The target is the Carrier domain-containing protein from Fibrisoma, possibly a single domain of it.

Target sequence: MTNDFDMTDSMNAPVRRMLREMGVRQEALTNEADLTLDLGLDSLDRIDLLVQLEIRYGIRIVDQEWHRLHTIRQMEYYVAEQIGRKRCLTSSLVKADIETAA

Starting nanobody, numbered sequentially along the chain: QVQLQESGGGSVQAGGSLRLSCVASGSVSSIKVVDWYRQAPGKQRELVAGITARDVAFYGDFVKGRFTISRDNAKNTVYLQMDSLKPEDTAVYYCAASTRGAFEGSADYWGHGTQVTVSS

Modelled complex:
Amino acid sequence: MTNDFDMTDSMNAPVRRMLREMGVRQEALTNEADLTLDLGLDSLDRIDLLVQLEIRYGIRIVDQEWHRLHTIRQMEYYVAEQIGRKRCLTSSLVKADIETAA
Amino acid sequence: QVQLQESGGGSVQAGGSLRLSCVASGSVSSIKVVDWYRQAPGKQRELVAGITARDVAFYGDFVKGRFTISRDNAKNTVYLQMDSLKPEDTAVYYCAASTRGAFEGSADYWGHGTQVTVSS
Repeated sequence: MTNDFDMTDSMNAPVRRMLREMGVRQEALTNEADLTLDLGLDSLDRIDLLVQLEIRYGIRIVDQEWHRLHTIRQMEYYVAEQIGRKRCLTSSLVKADIETAA
Repeated sequence: QVQLQESGGGSVQAGGSLRLSCVASGSVSSIKVVDWYRQAPGKQRELVAGITARDVAFYGDFVKGRFTISRDNAKNTVYLQMDSLKPEDTAVYYCAASTRGAFEGSADYWGHGTQVTVSS
């Protein structure tokens, strides 16, 4: 229950979960794996992955930043950062609503 | 067209070691992933290990650090070093290659297998 420190290694991590659903072997989902050169995802697969992550986690993924990422480690860290940014913004909005209501 | 030939199988006592080799010939530049699978009589085939053309290695959960996969590109050969062997490792070991990537069921080419027997 201290998974906050290394979300990139969990089989339930966002990118790993989506890749398993796309048919990638669970065993091959290592931090070092390049989505294209090792796992075999083409450009359409990478776009589909981006869209599914945005939908599933309610985040925005910047296409040009995403395009420069290649490994599972890189993508998991990026996605975790976007999820954390959303959570921080959500917490601030809730706090502001409480203060305004007072 | 790719051909795969396994070698290095045999009989060994529990706790022993074996090294399997898989030599690839033909259109070897098209190979993205080489895997080792094993199948014991009456059991389903299962992934032992795989290695990509960039030397990224991965393993089935049961391996638990006992096996090491590696590649020698000059010889078009993939090795499986098997240490701390147990009787339950007894199986026919198959080399397989995929030109598509690390997707389930993506193996395009298979070797004929090499028997590994581990006695207690």

All structures and binding outcomes here are computed predictions, with no affinity measurements behind them.

## Candidate 1

What does aspartate in place of Ala107 do in the binder's CDR3? Predicted binding is improved. Alanine has no steady contact, whereas aspartate forms a salt bridge with the target's Arg25. That charge pairing probably outweighs the loss of a hydrogen bond from binder Tyr37 to the same arginine. This candidate becomes the running best.

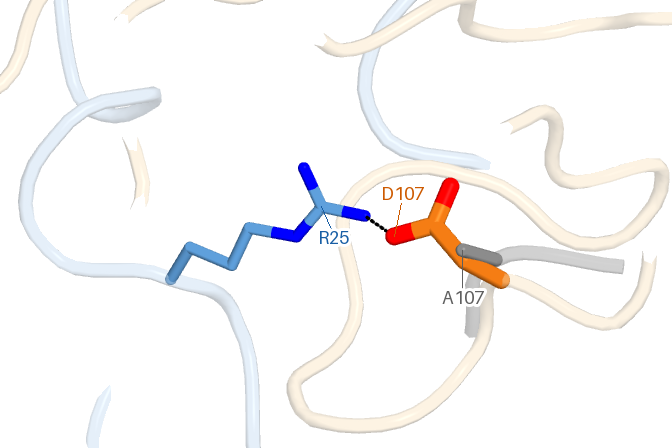
Aspartate in place of Ala107 near Arg25, with the old side chain gray, the new one orange and target residues blue. In every panel, a dashed line is a polar contact in that particular model; the text follows the consensus of the predictions, so the two can differ.

## Candidate 2

How does tryptophan in place of Asp107 compare? It is predicted to impair binding. The ring rests against target Arg25 but cannot form the salt bridge. Binder Tyr37 regains its hydrogen bond to that arginine, while the backbone of binder Phe103 loses one. Negative charge seems more useful here than bulk, and Asp107 stays.

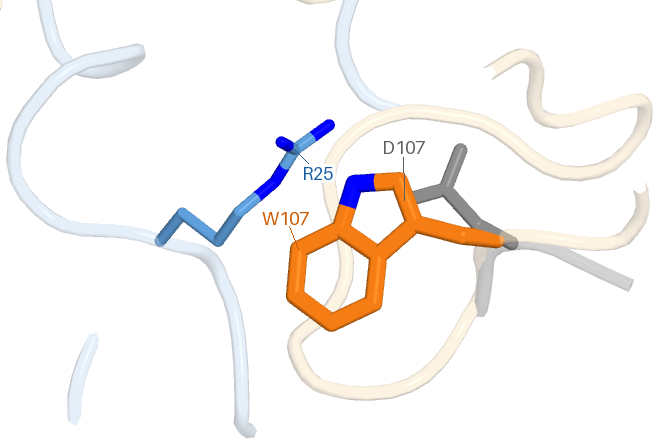
Tryptophan in place of Asp107, with target Arg25.

## Candidate 3

What follows from serine in place of Thr52 and tyrosine in place of Phe58, both in CDR2? The predicted effect is positive. Serine preserves threonine's hydrogen bond and packing with target Asp38. Tyrosine still lies against target Glu27 and Ala28, and now also touches and hydrogen-bonds to Arg25. Binder Tyr37 recovers its bond to Arg25, though binder Arg54 stops packing against Asp38. The added hydroxyl may explain the gain, but neither substitution is tested alone. Both enter the running best.

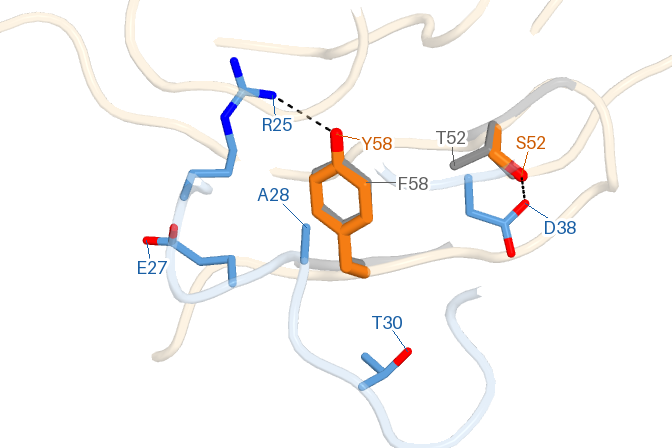
Serine in place of Thr52 and tyrosine in place of Phe58, with target Arg25, Glu27, Ala28 and Asp38.

## Candidate 4

Consider glutamate in place of Tyr58, glutamine in place of Phe103 and glycine in place of Asp107: what happens? Predicted binding is sharply reduced, and the model cannot place the binder reliably. The substitutions remove the Asp107 salt bridge and two rings, including the one covering target Gly23, Val24, Gly40 and Leu41. Any of these losses could matter, and none is carried forward.

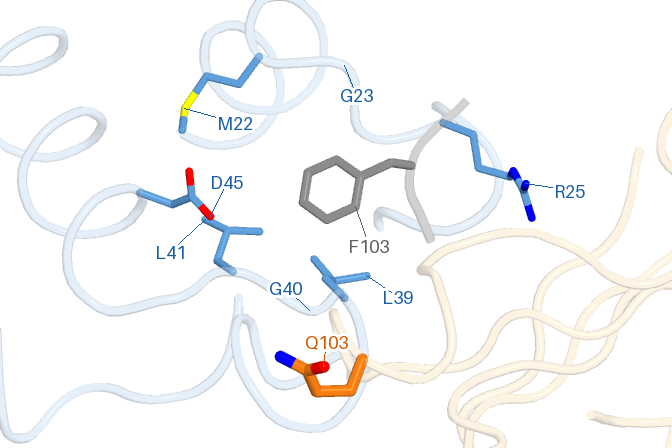
Glutamine in place of Phe103, laid onto the earlier pose, with target Gly23, Arg25, Gly40 and Leu41.

## Candidate 5

How does the binder fare with isoleucine in place of Tyr58, aspartate in place of Arg100 and asparagine in place of Ala102? It is far less likely to bind, by the model, and its position is uncertain. Isoleucine cannot supply tyrosine's hydrogen bond to target Arg25. In CDR3, asparagine may crowd the spot where alanine meets target Leu39, while the charge reverses at a position that only grazes the target. The running best stands.

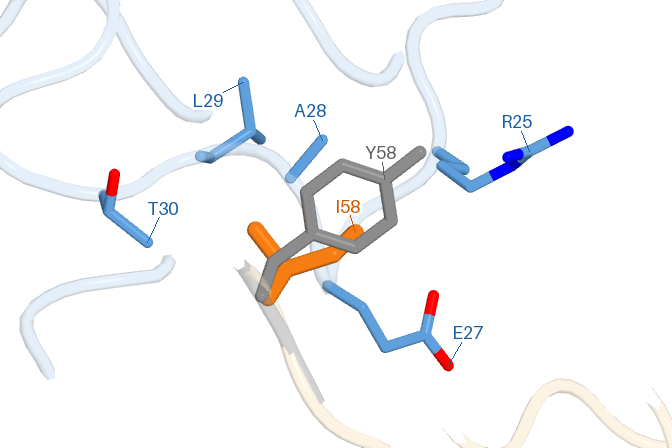
Isoleucine in place of Tyr58, laid onto the earlier pose, with target Arg25, Glu27 and Ala28.

## Candidate 6

What about glycine in place of both Arg100 and Ala102? Predicted binding is reduced. Position 100 still only brushes the target. Gly102 keeps the backbone hydrogen bonds to target Arg25 and Leu39 but has no methyl group to press against Leu39. Binder Tyr58 also loses its packing on Arg25, while binder Arg54 regains packing on target Asp38. Lost contact or a floppier loop could be responsible, and the pair is dropped.

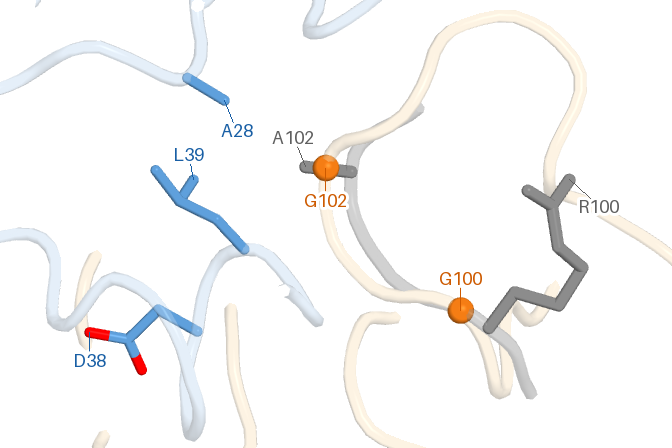
Glycine in place of Arg100 and Ala102, with target Ala28, Asp38 and Leu39.

## Candidate 7

What comes of threonine in place of Ser52, leucine in place of Gly101 and tyrosine in place of Phe103? The predicted effect is strongly negative, with no dependable binding arrangement. Threonine fits in earlier designs, so suspicion falls on CDR3. Leucine adds bulk near target Leu39 and Gly40, and tyrosine brings a hydroxyl to a largely nonpolar patch. The running best is kept.

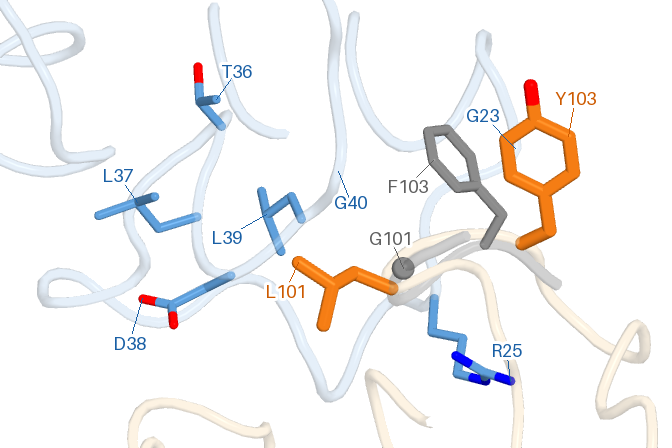
Leucine in place of Gly101 and tyrosine in place of Phe103, with target Gly23, Arg25, Leu39 and Gly40.

## Candidate 8

How does CDR2 respond to lysine in place of Arg54, leucine in place of Val56 and aspartate in place of Tyr58? The set is predicted to impair binding severely, leaving the complex uncertain. Arg54 and Val56 both contact target Asp38 in the running best, and their replacements are chemically similar. Aspartate is more drastic, removing a ring and putting negative charge near target Glu27. Repulsion is plausible but unproven, and all three are discarded.

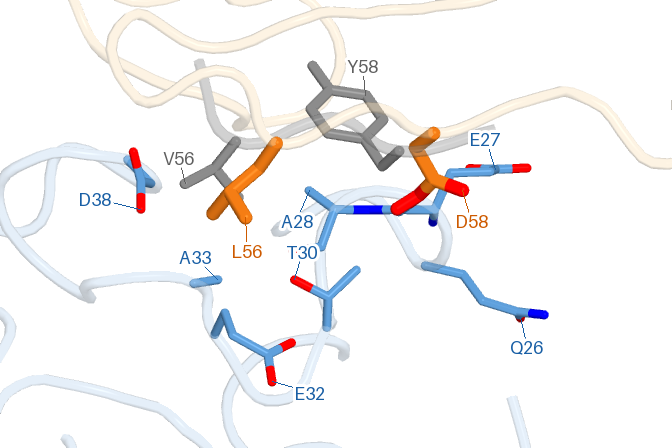
Leucine in place of Val56 and aspartate in place of Tyr58, with target Glu27, Ala28 and Asp38.

## Candidate 9

What is the effect of isoleucine in place of Arg54 and phenylalanine in place of Tyr58? Predicted binding is greatly reduced, and no trustworthy pose emerges. The pair removes the groups that make a salt bridge with target Asp38 and a hydrogen bond with target Arg25. Earlier designs dock with Phe58, so that residue alone is unlikely to explain the drop. Neither substitution is kept.

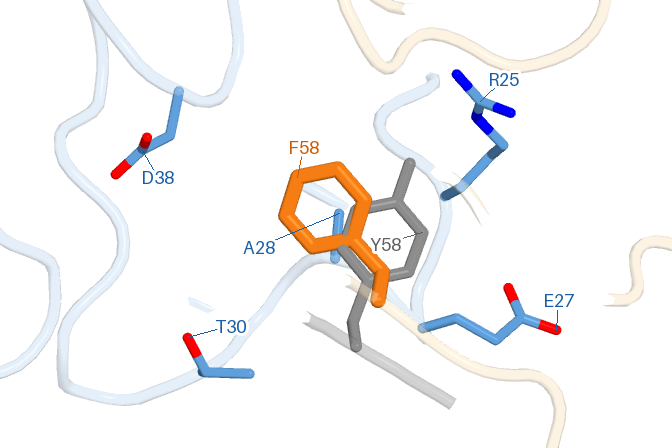
Phenylalanine in place of Tyr58, with target Arg25, Glu27, Ala28 and Asp38.

## Candidate 10

Where does leucine in place of Phe103 leave the design? It is less likely to bind, by the model. Phenylalanine spans target Gly23, Val24, Gly40 and Leu41, but leucine reaches only Val24, and the backbone bond to Arg25 disappears. Neighboring binder Ala102 trades its contacts with target Leu39 for a backbone bond to Asp38. This patch appears to need a broad ring as well as hydrophobicity, so Phe103 stays.

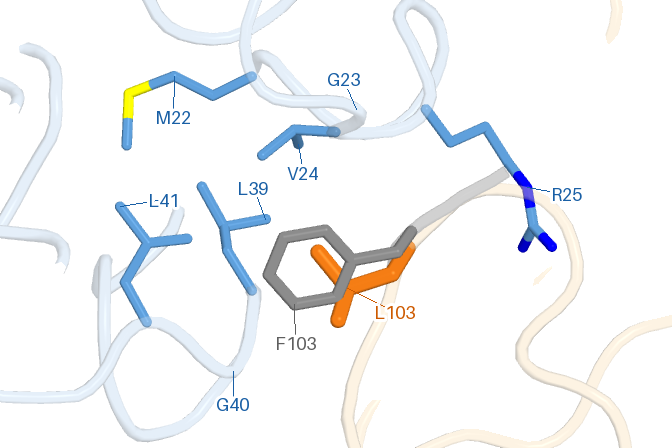
Leucine in place of Phe103, with target Gly23, Val24, Gly40 and Leu41.

## Candidate 11

What does lysine in place of Ser52 do? Predicted binding is sharply reduced, with no reliable placement of the binder. Serine sits against target Asp38 and hydrogen-bonds to it. Although lysine offers the opposite charge to that aspartate, it is probably too long for the space. Ser52 remains.

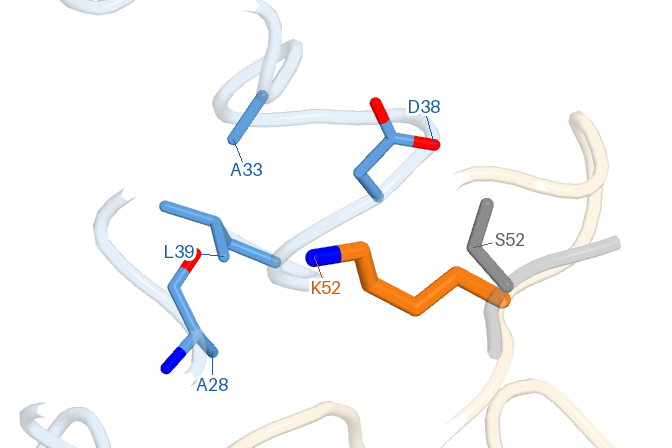
Lysine in place of Ser52, with target Ala28, Ala33, Asp38 and Leu39.

## Candidate 12

And tyrosine in place of Arg54? Predicted binding is essentially unchanged. Tyrosine keeps the packing against target Leu37 and gives up the salt bridge to Asp38, while binder Val56 gains contact with target Ala33. The salt bridge thus seems dispensable when a ring takes over. The running best retains Arg54.

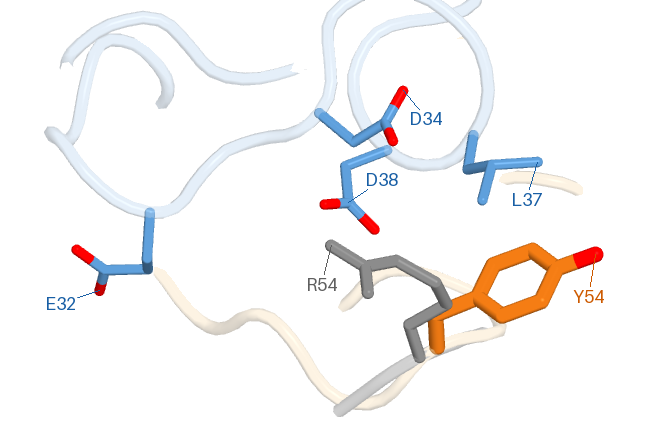
Tyrosine in place of Arg54, with target Leu37 and Asp38.

## Candidate 13

What results from arginine in place of Ser52, lysine in place of Val56 and threonine in place of Asp107? The predicted effect is strongly negative, and the model finds no convincing complex. Two long, positive side chains replace compact ones beside target Asp38, and the charge that pairs with target Arg25 is gone. Crowding at position 52 would echo the lysine result, though it is not isolated here. The set is dropped.

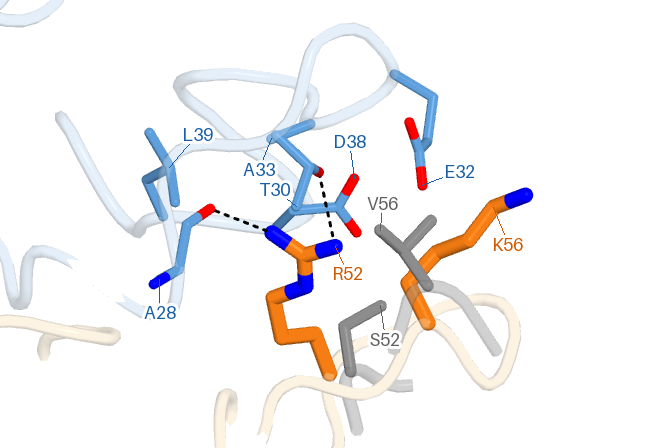
Arginine in place of Ser52 and lysine in place of Val56, with target Ala33, Asp38 and Leu39.

## Candidate 14

How do arginine in place of Lys32, phenylalanine in place of Tyr58 and tryptophan in place of Tyr59 perform? Together they are predicted to impair binding. In CDR1, Arg32 gains a hydrogen bond to the backbone of target Thr36, where lysine has no steady contact. Trp59, like tyrosine, only skims target Glu27. Phe58 keeps the packing but loses the hydrogen bond to target Arg25, the likeliest cost. The running best holds.

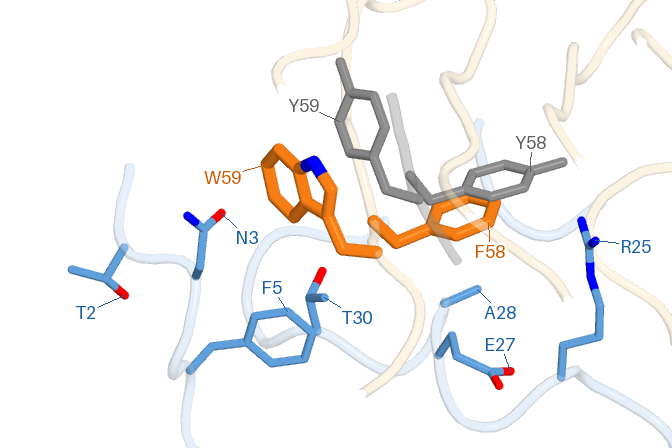
Phenylalanine in place of Tyr58 and tryptophan in place of Tyr59, with target Arg25, Glu27 and Ala28.

## Candidate 15

What happens with threonine in place of Val34, tyrosine in place of Arg54 and histidine in place of Tyr58? Predicted binding is improved. Position 34, in CDR1, has no steady target contact either way, and Tyr54 again keeps target Leu37 while giving up the salt bridge. His58 still hydrogen-bonds to target Arg25 and lies against Glu27 and Ala28. Packing on Arg25 passes from position 58 to binder Leu47, and binder Tyr37 and Phe103 lose their bonds to it.

These contacts do not clearly explain the gain. Tyr54 alone is neutral, which suggests a role for the other substitutions or the combination. All three join the running best.

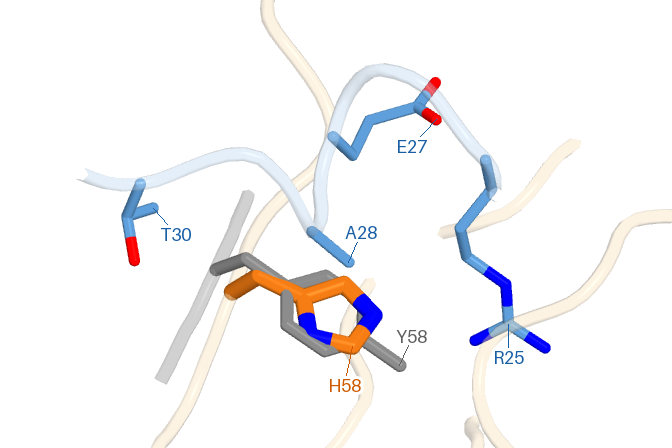
Histidine in place of Tyr58, with target Arg25, Glu27 and Ala28.

## Candidate 16

What of asparagine in place of Ser52, lysine in place of Arg100 and glycine in place of Phe103? This candidate is much less likely to bind, by the model, and its pose is unresolved. Glycine removes the ring covering target Gly23, Val24 and Leu41, and asparagine enlarges position 52. Lysine may also alter the salt bridge that Arg100 makes with target Asp45 in the running best. None is retained.

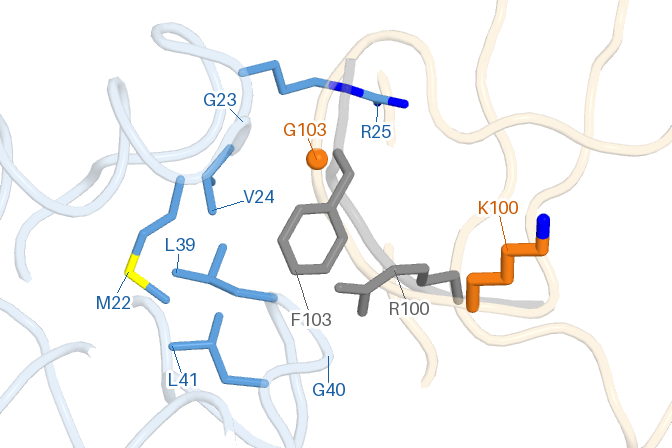
Lysine in place of Arg100 and glycine in place of Phe103, laid onto the earlier pose, with target Gly23, Val24 and Leu41.

## Candidate 17

What do arginine in place of Ser52, isoleucine in place of Val56 and leucine in place of Asp107 produce? Predicted binding is greatly reduced, with no credible docking. Both CDR2 substitutions add bulk beside target Asp38, and leucine cannot form a salt bridge with target Arg25. Their effects cannot be separated, and the running best stands.

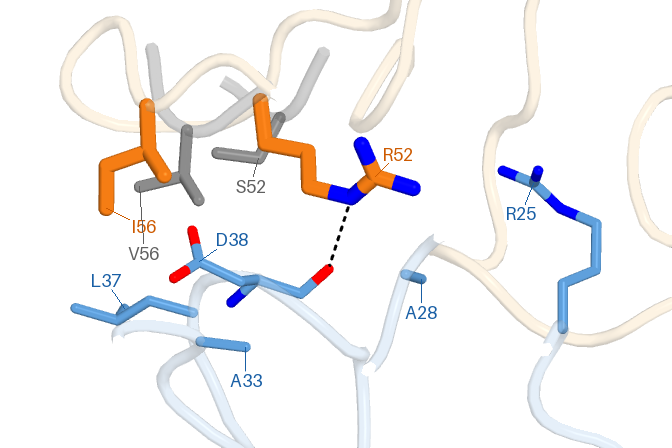
Arginine in place of Ser52 and isoleucine in place of Val56, with target Arg25, Ala33 and Asp38.

## What the predictions favor

Candidate 15 is the best overall, carrying Thr34, Ser52, Tyr54, His58 and Asp107. Its interface is confidently modelled, and its predicted binding is greatly improved over the start.

Final sequence: QVQLQESGGGSVQAGGSLRLSCVASGSVSSIKVTDWYRQAPGKQRELVAGISAYDVAHYGDFVKGRFTISRDNAKNTVYLQMDSLKPEDTAVYYCAASTRGAFEGSDDYWGHGTQVTVSS

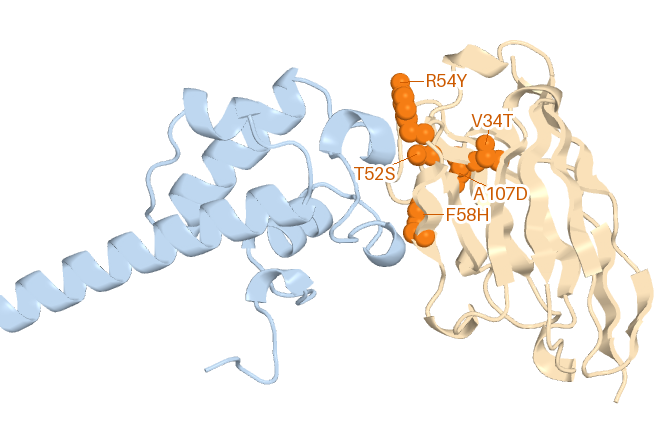
The whole final complex, with the target pale blue, the binder pale orange and side chains that differ from the start as orange spheres.

The predictions favor surrounding target Arg25 with partners: the binder's acidic Asp35 and Asp107, and a hydrogen-bonding ring at position 58, histidine or tyrosine, that also covers target Glu27 and Ala28. In CDR3, they favor Phe103 across target Gly23, Val24 and Leu41, and small Ala102 against Leu39. Backbone bonds from binder Ala102 and Glu104 anchor this loop, and Arg100 pairs with target Asp45.

Beside target Asp38, the model prefers a small hydroxyl side chain at binder position 52, with compact Val56 nearby. Position 54 accepts arginine or tyrosine against target Leu37.

The clearest things to avoid are a long side chain at 52, a smaller one at 103 and loss of the negative charge at 107. Acidic residues at 58, bulk at 101 and glycine at 102 also look unfavorable, though they appear only alongside other substitutions.